Client: The target is a YdaS family helix-turn-helix protein from Burkholderiales, possibly just one domain: MTNALHRAIAACDGAGALASAIGVSVQRLSNWRTRGIPTDVCPLIERATRERGKPVLCEELRPDVLWSVLRQAGPMSVPTAADQVERRAA

The starting antibody Fv is: VH: EVQLVESGGGLVQPGGSLRLSCAASGFTISDYSIHWVRQAPGKGLEWVARINPDSGSTRYADSVKGRFTISADTSKNTAYLQMNSLRAEDTAVYYCSRWDYDDYGPSDVWGQGTLVTVSS VL: DIQMTQSPSSLSASVGDRVTITCRASQDIFGLVAWYQQKPGKAPKLLIYSYNSRASGVPSRFSGSRSGTDFTLTISSLQPEDFATYYCQQYFSPLSTFGQGTKVEIK

Where does it sit?

Consultant: Its heavy chain lies around target S20 to S25 and reaches V41 and L44, while its light chain covers D40 to R47 and the region around W67. Numbering is sequential along each chain. I label antibody residues heavy or light, so unlabelled residues are the target's. All structures and binding effects here are computed, not measured in a laboratory. Each round modifies the parent, the best design so far.

Client: Heavy Y101 in CDR-H3 rests against G23 and V24. Is predicted binding up, down or flat after Y101L?

Consultant: Up sharply, making this the parent. Leucine brushes I22, V24, P38, D40, V41 and L44. New hydrogen bonds join light Y91 to D40 and the heavy D31 backbone to R28. The smaller side chain probably lets neighbouring loops settle closer.

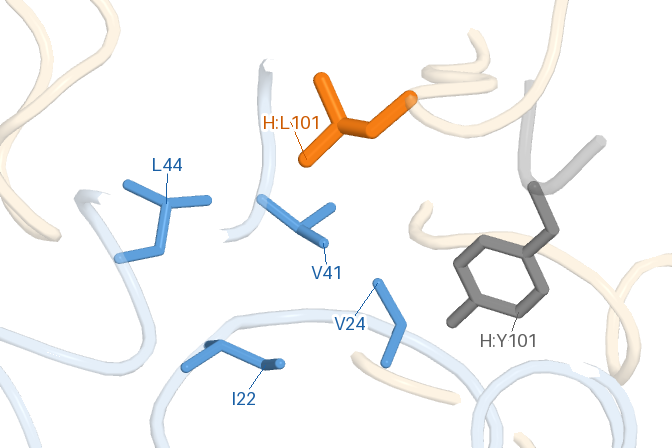
Heavy Y101L near I22, V24, V41 and L44, with the old side chain gray, the new one orange and target residues blue. In every panel, a dashed line is a polar contact in that particular model; a bond that most other predictions lack is treated as absent in the text.

Client: Heavy Y104, in the same loop, now has no consistent contact. How does Y104P affect predicted binding?

Consultant: Very negatively. Proline meets V24 and V41, but heavy D31, N52 and D54 lose contacts. Its rigid backbone may reshape the loop.

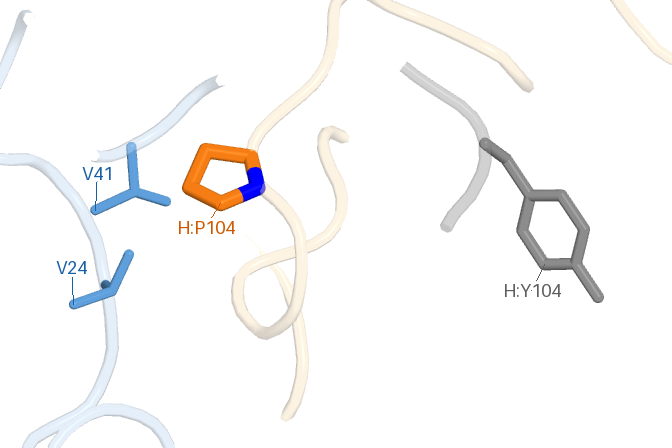
Heavy Y104P beside V24 and V41.

Client: In CDR-H2, heavy S55 grazes S20, and heavy R59 grazes S20 and A21. Is the S55N, R59M variant predicted to bind more tightly than the parent?

Consultant: No, about as tightly, so the parent stays. Asparagine hydrogen-bonds to S20, while methionine makes no lasting contact. The effects may be small or may cancel.

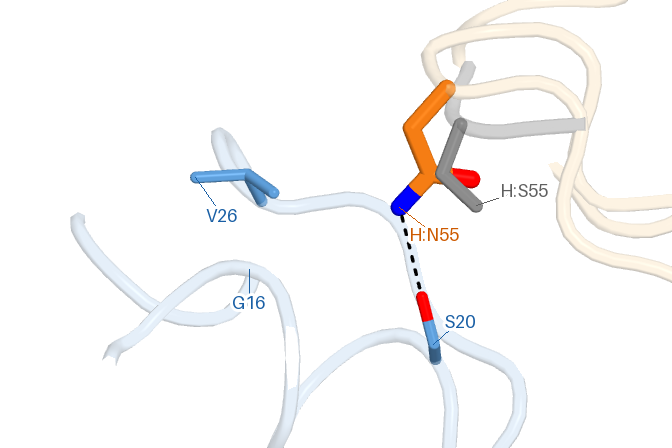
Heavy S55N with G16, S20 and V26.

Client: Light D28 in CDR-L1 skims L70 and R71, and light P94 in CDR-L3 leans on R47. Up, down or flat in the prediction after D28N and P94S?

Consultant: Up, and both carry forward. Asparagine also skims Q72, serine only brushes R47, and framework residue light R66 gains a hydrogen bond to the V69 backbone. Neither substitution can take sole credit.

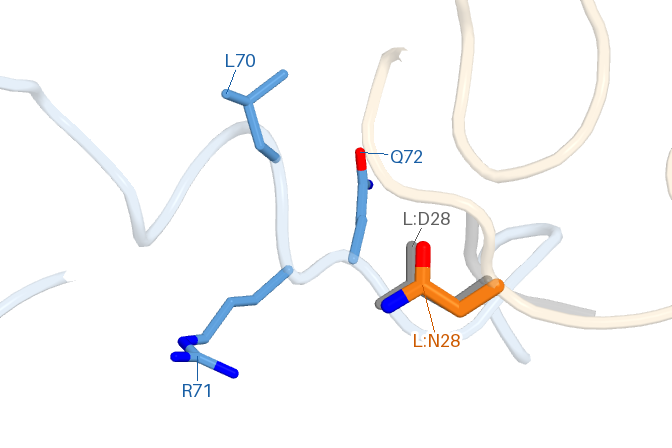
Light D28N near L70, R71 and Q72.

Client: Heavy D102 in CDR-H3 lies against R28 and W32, with a salt bridge to the first and a hydrogen bond to the second. What does D102F do to modelled binding?

Consultant: It weakens it greatly. Phenylalanine touches R28 but can form neither bond, which likely explains the drop. The hydrogen bonds from heavy D54 to V26 and light Y91 to D40 also disappear.

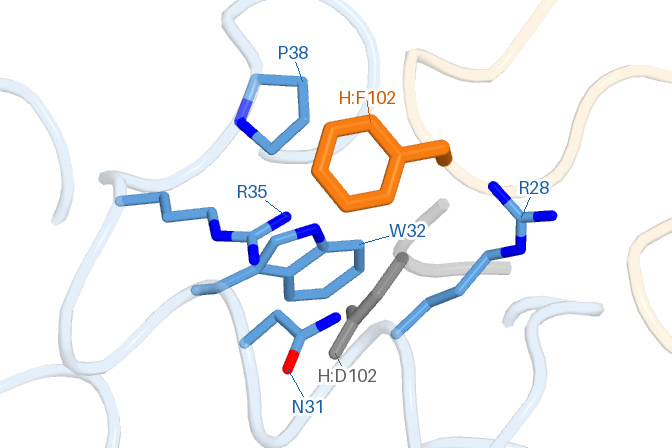
Heavy D102F among R28, N31, W32, R35 and P38.

Client: Heavy L101 brushes that largely hydrophobic patch around V24 and V41. Should we expect L101V to bind more tightly?

Consultant: No, less tightly. Valine loses those contacts and light Y91 lets go of D40, although heavy D103 gains a salt bridge to R28. Valine seems too short where tyrosine seems too bulky.

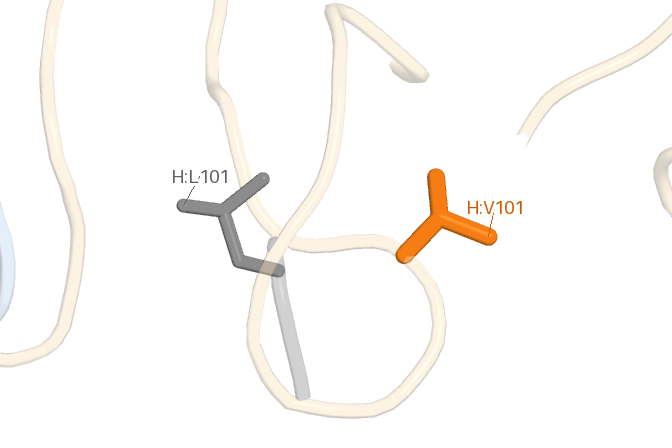
Heavy L101V, with the parent overlaid on the new pose.

Client: Heavy D54 in CDR-H2 touches S25 and hydrogen-bonds to the V26 backbone. Light F92 in CDR-L3 contacts P43 and R47, its backbone hydrogen-bonding to R47. Is predicted binding up, down or flat with heavy D54Y and light F92Y?

Consultant: Far down, and the pose moves. Light Y92 keeps the old contacts, while heavy Y54 holds none. That points toward losing the aspartate, though the pairing prevents proof.

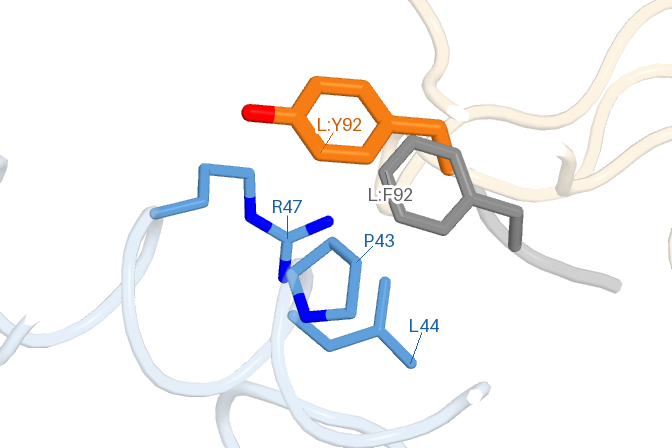
Light F92Y beside P43, L44 and R47.

Client: Heavy S33 in CDR-H1 just reaches G23. How is computed binding affected by heavy S33F plus light F92G, at that P43 and R47 contact?

Consultant: Very negatively, with no reliable placement of the antibody. Crowding near G23, the missing light-chain ring, or both could be responsible.

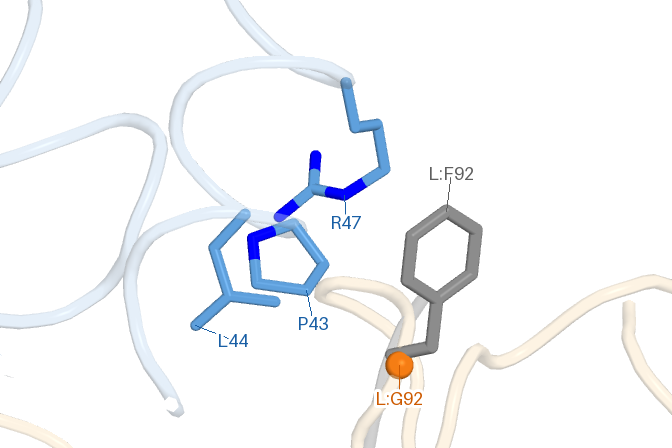
Light F92G overlaid on the parent's pose, near P43, L44 and R47.

Client: Heavy D102 bonds to R28 and W32, and light S94 brushes R47. Do heavy D102H and light S94T give tighter predicted binding?

Consultant: No, much weaker. Histidine only skims R28 and R35, threonine grazes A21 and R47, and light Y91 loses its D40 bond. I suspect the missing negative charge, though both positions change.

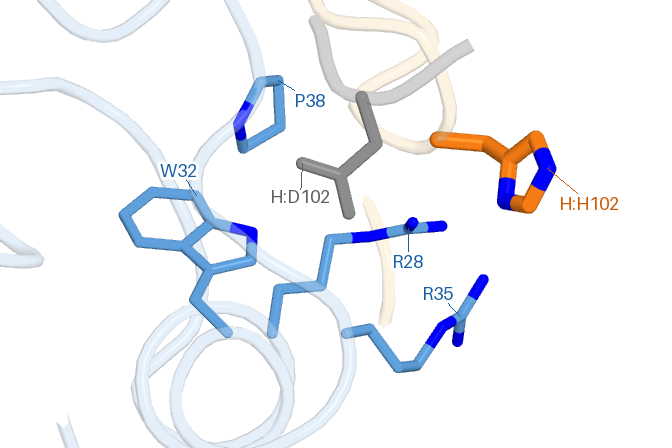
Heavy D102H with R28, W32, R35 and P38.

Client: Heavy N52 in CDR-H2 rests on G23. Up, down or flat in the model after heavy N52D with heavy D102K, again replacing R28's partner?

Consultant: Down. Lysine finds no stable contact, plausibly repelled by R28, and the new aspartate just brushes S20 and G23. Heavy P53 gains contacts from G23 to S25, while heavy D31, R50 and S57 lose some. The substitutions' shares are unclear.

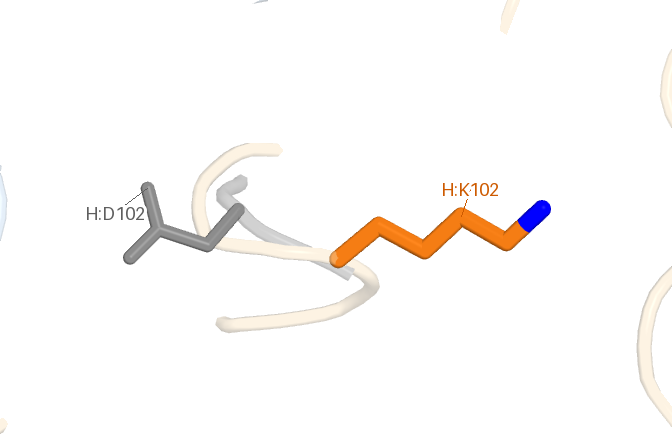
Heavy D102K, with the parent overlaid on the new pose.

Client: Heavy I29 in CDR-H1 makes no regular contact, and light N28 skims L70 to Q72. How do heavy I29F and light N28D affect predicted binding?

Consultant: Negatively. Phenylalanine stays off the target and aspartate leans on R71. The light framework picks up contacts with M76, Q84 and V85, but light R66 loses its V69 bond. That bond seems to accompany light N28, though heavy I29F could also contribute to the drop.

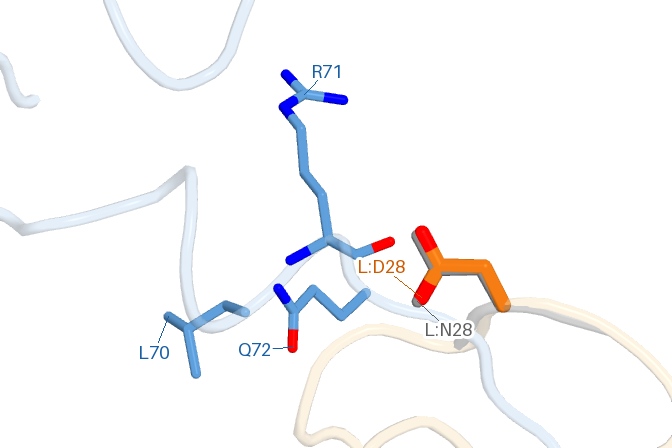
Light N28D near L70, R71 and Q72.

Client: Light F30 in CDR-L1 nestles among P43, C58, W67, L70 and R71. Is F30G predicted to bind more tightly?

Consultant: No, far less tightly, and the model cannot place it with confidence. Glycine leaves this largely hydrophobic pocket empty, presumably removing an anchor.

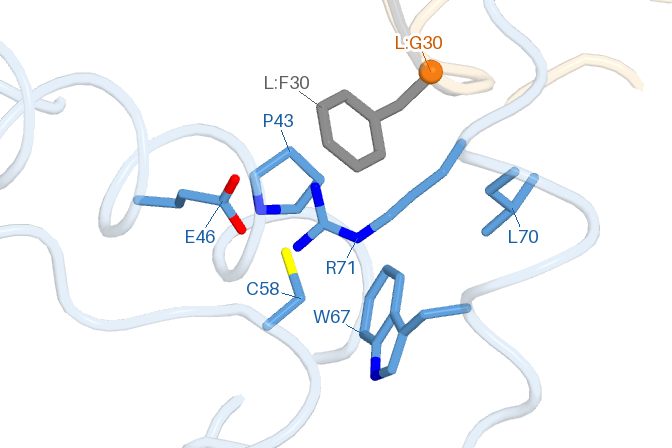
Light F30G overlaid on the parent's pose, with P43, E46, C58, W67, L70 and R71.

Client: Light Y91 in CDR-L3 hydrogen-bonds to D40. Is expected binding up, down or flat after Y91I?

Consultant: Steeply down. Isoleucine merely grazes L44, and heavy D102 loses its W32 bond. The tyrosine hydroxyl probably matters, since isoleucine offers the carboxylate no donor.

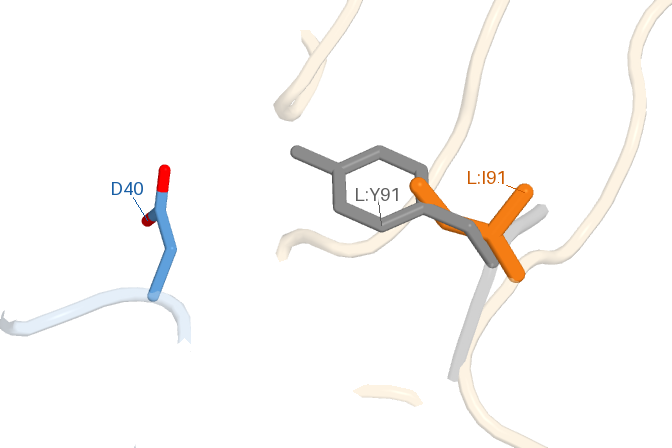
Light Y91I and D40.

Client: Light F92 lies against P43 and R47. How does F92V alone affect modelled binding?

Consultant: Very negatively, leaving no dependable pose. Tyrosine retains the contacts here and valine does not, which suggests a need for a broad aromatic ring.

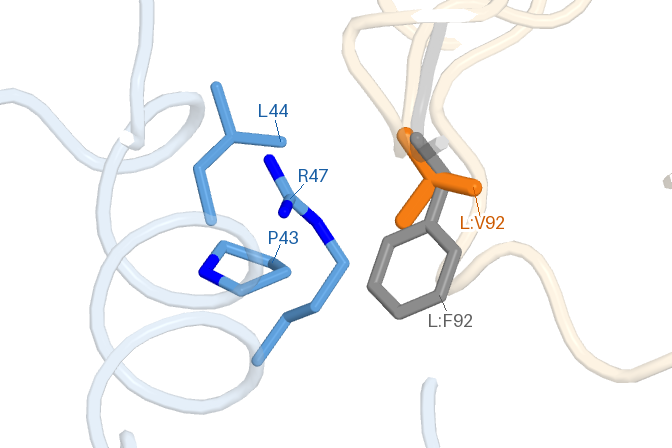
Light F92V overlaid on the parent's pose, near P43, L44 and R47.

Client: Heavy D31 in CDR-H1 hydrogen-bonds to R28 through its backbone. Does D31I bind more tightly in the prediction?

Consultant: Yes, more tightly, and it becomes the parent. Isoleucine settles against Q27, heavy N52 gains a G23 backbone hydrogen bond and V24 contact, and light Y91 sits closer against D40. The old bond never used the acidic side chain, so trading it for packing may cost little.

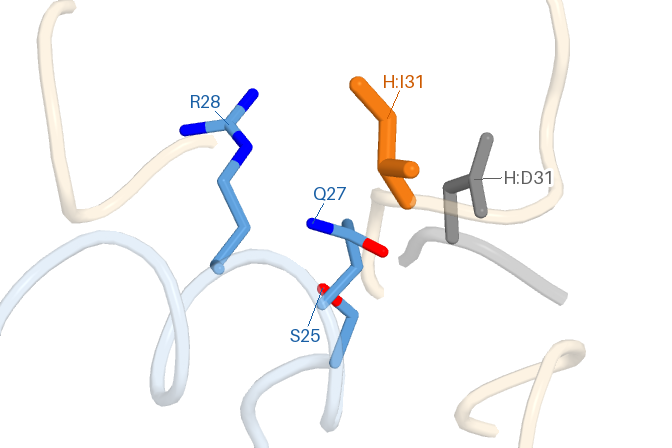
Heavy D31I beside S25, Q27 and R28.

Client: Light S50 in CDR-L2 hydrogen-bonds to D40. Up, down or flat for predicted binding after S50I?

Consultant: Far down. Isoleucine touches D40 without bonding, light Y91 loses hold of it, and heavy D102 leaves P38. Nonpolar bulk probably deprives that charge of its partners.

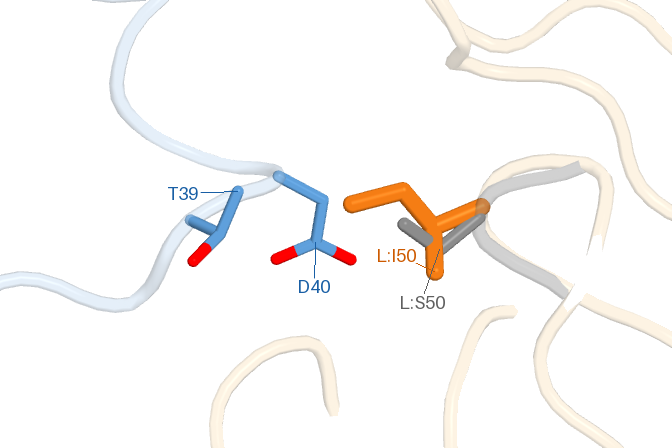
Light S50I near T39 and D40.

Client: Heavy D100 in CDR-H3 forms a salt bridge with R28, and light L32 in CDR-L1 contacts D40, P43 and L44. How is computed binding affected by heavy D100Y and light L32I?

Consultant: Very negatively. Tyrosine touches R28 without the salt bridge, and isoleucine gives up L44, which light F92 picks up. Heavy N52 and D102 also lose contacts. The lost charge is a plausible cause, but either substitution could matter.

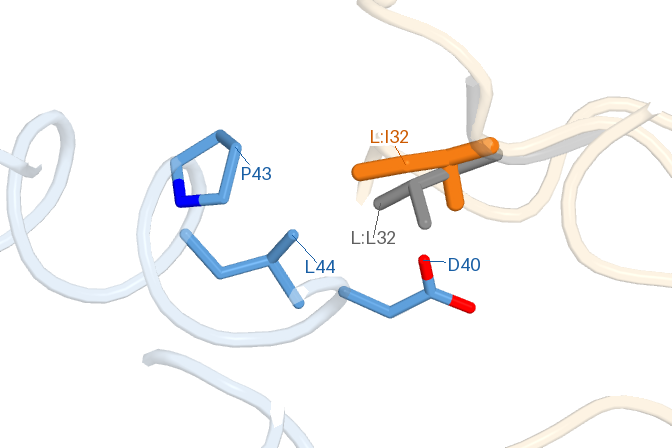
Light L32I with D40, P43 and L44.

Client: Which design comes out best overall?

Consultant: The one with heavy D31I and Y101L plus light D28N and P94S. It has a confidently modelled interface and is predicted to bind far better than the start: VH: EVQLVESGGGLVQPGGSLRLSCAASGFTISIYSIHWVRQAPGKGLEWVARINPDSGSTRYADSVKGRFTISADTSKNTAYLQMNSLRAEDTAVYYCSRWDLDDYGPSDVWGQGTLVTVSS VL: DIQMTQSPSSLSASVGDRVTITCRASQNIFGLVAWYQQKPGKAPKLLIYSYNSRASGVPSRFSGSRSGTDFTLTISSLQPEDFATYYCQQYFSSLSTFGQGTKVEIK

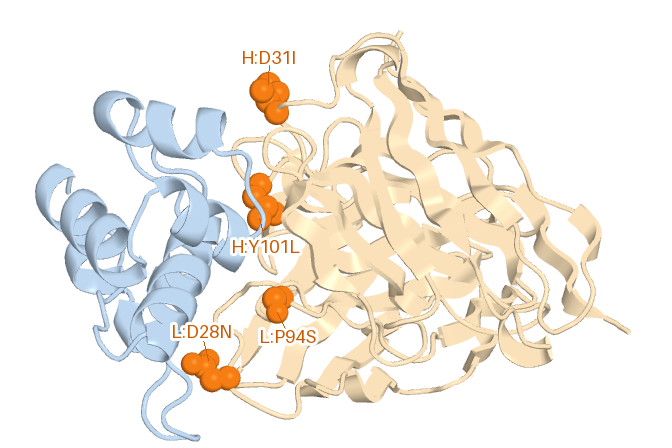
The final complex, with the target pale blue, the antibody pale orange and changed side chains as orange spheres.

Client: So what does this target want?

Consultant: The predictions favor aromatic rings at light F30, in the pocket by W67, and light F92, against P43 and R47. They favor hydrogen-bond donors for D40 at light S50 and Y91, and an aspartate at heavy 102 for R28 and W32. Hydrophobic side chains suit heavy 31, by Q27, and heavy 101, by V41, where leucine beats tyrosine and valine.

Paired substitutions give weaker support for keeping heavy D54 and D100 acidic, and for light N28 with S94. Avoid shrinking those rings, putting nonpolar groups in place of D40's partners, removing R28's salt bridges, or placing proline at heavy 104.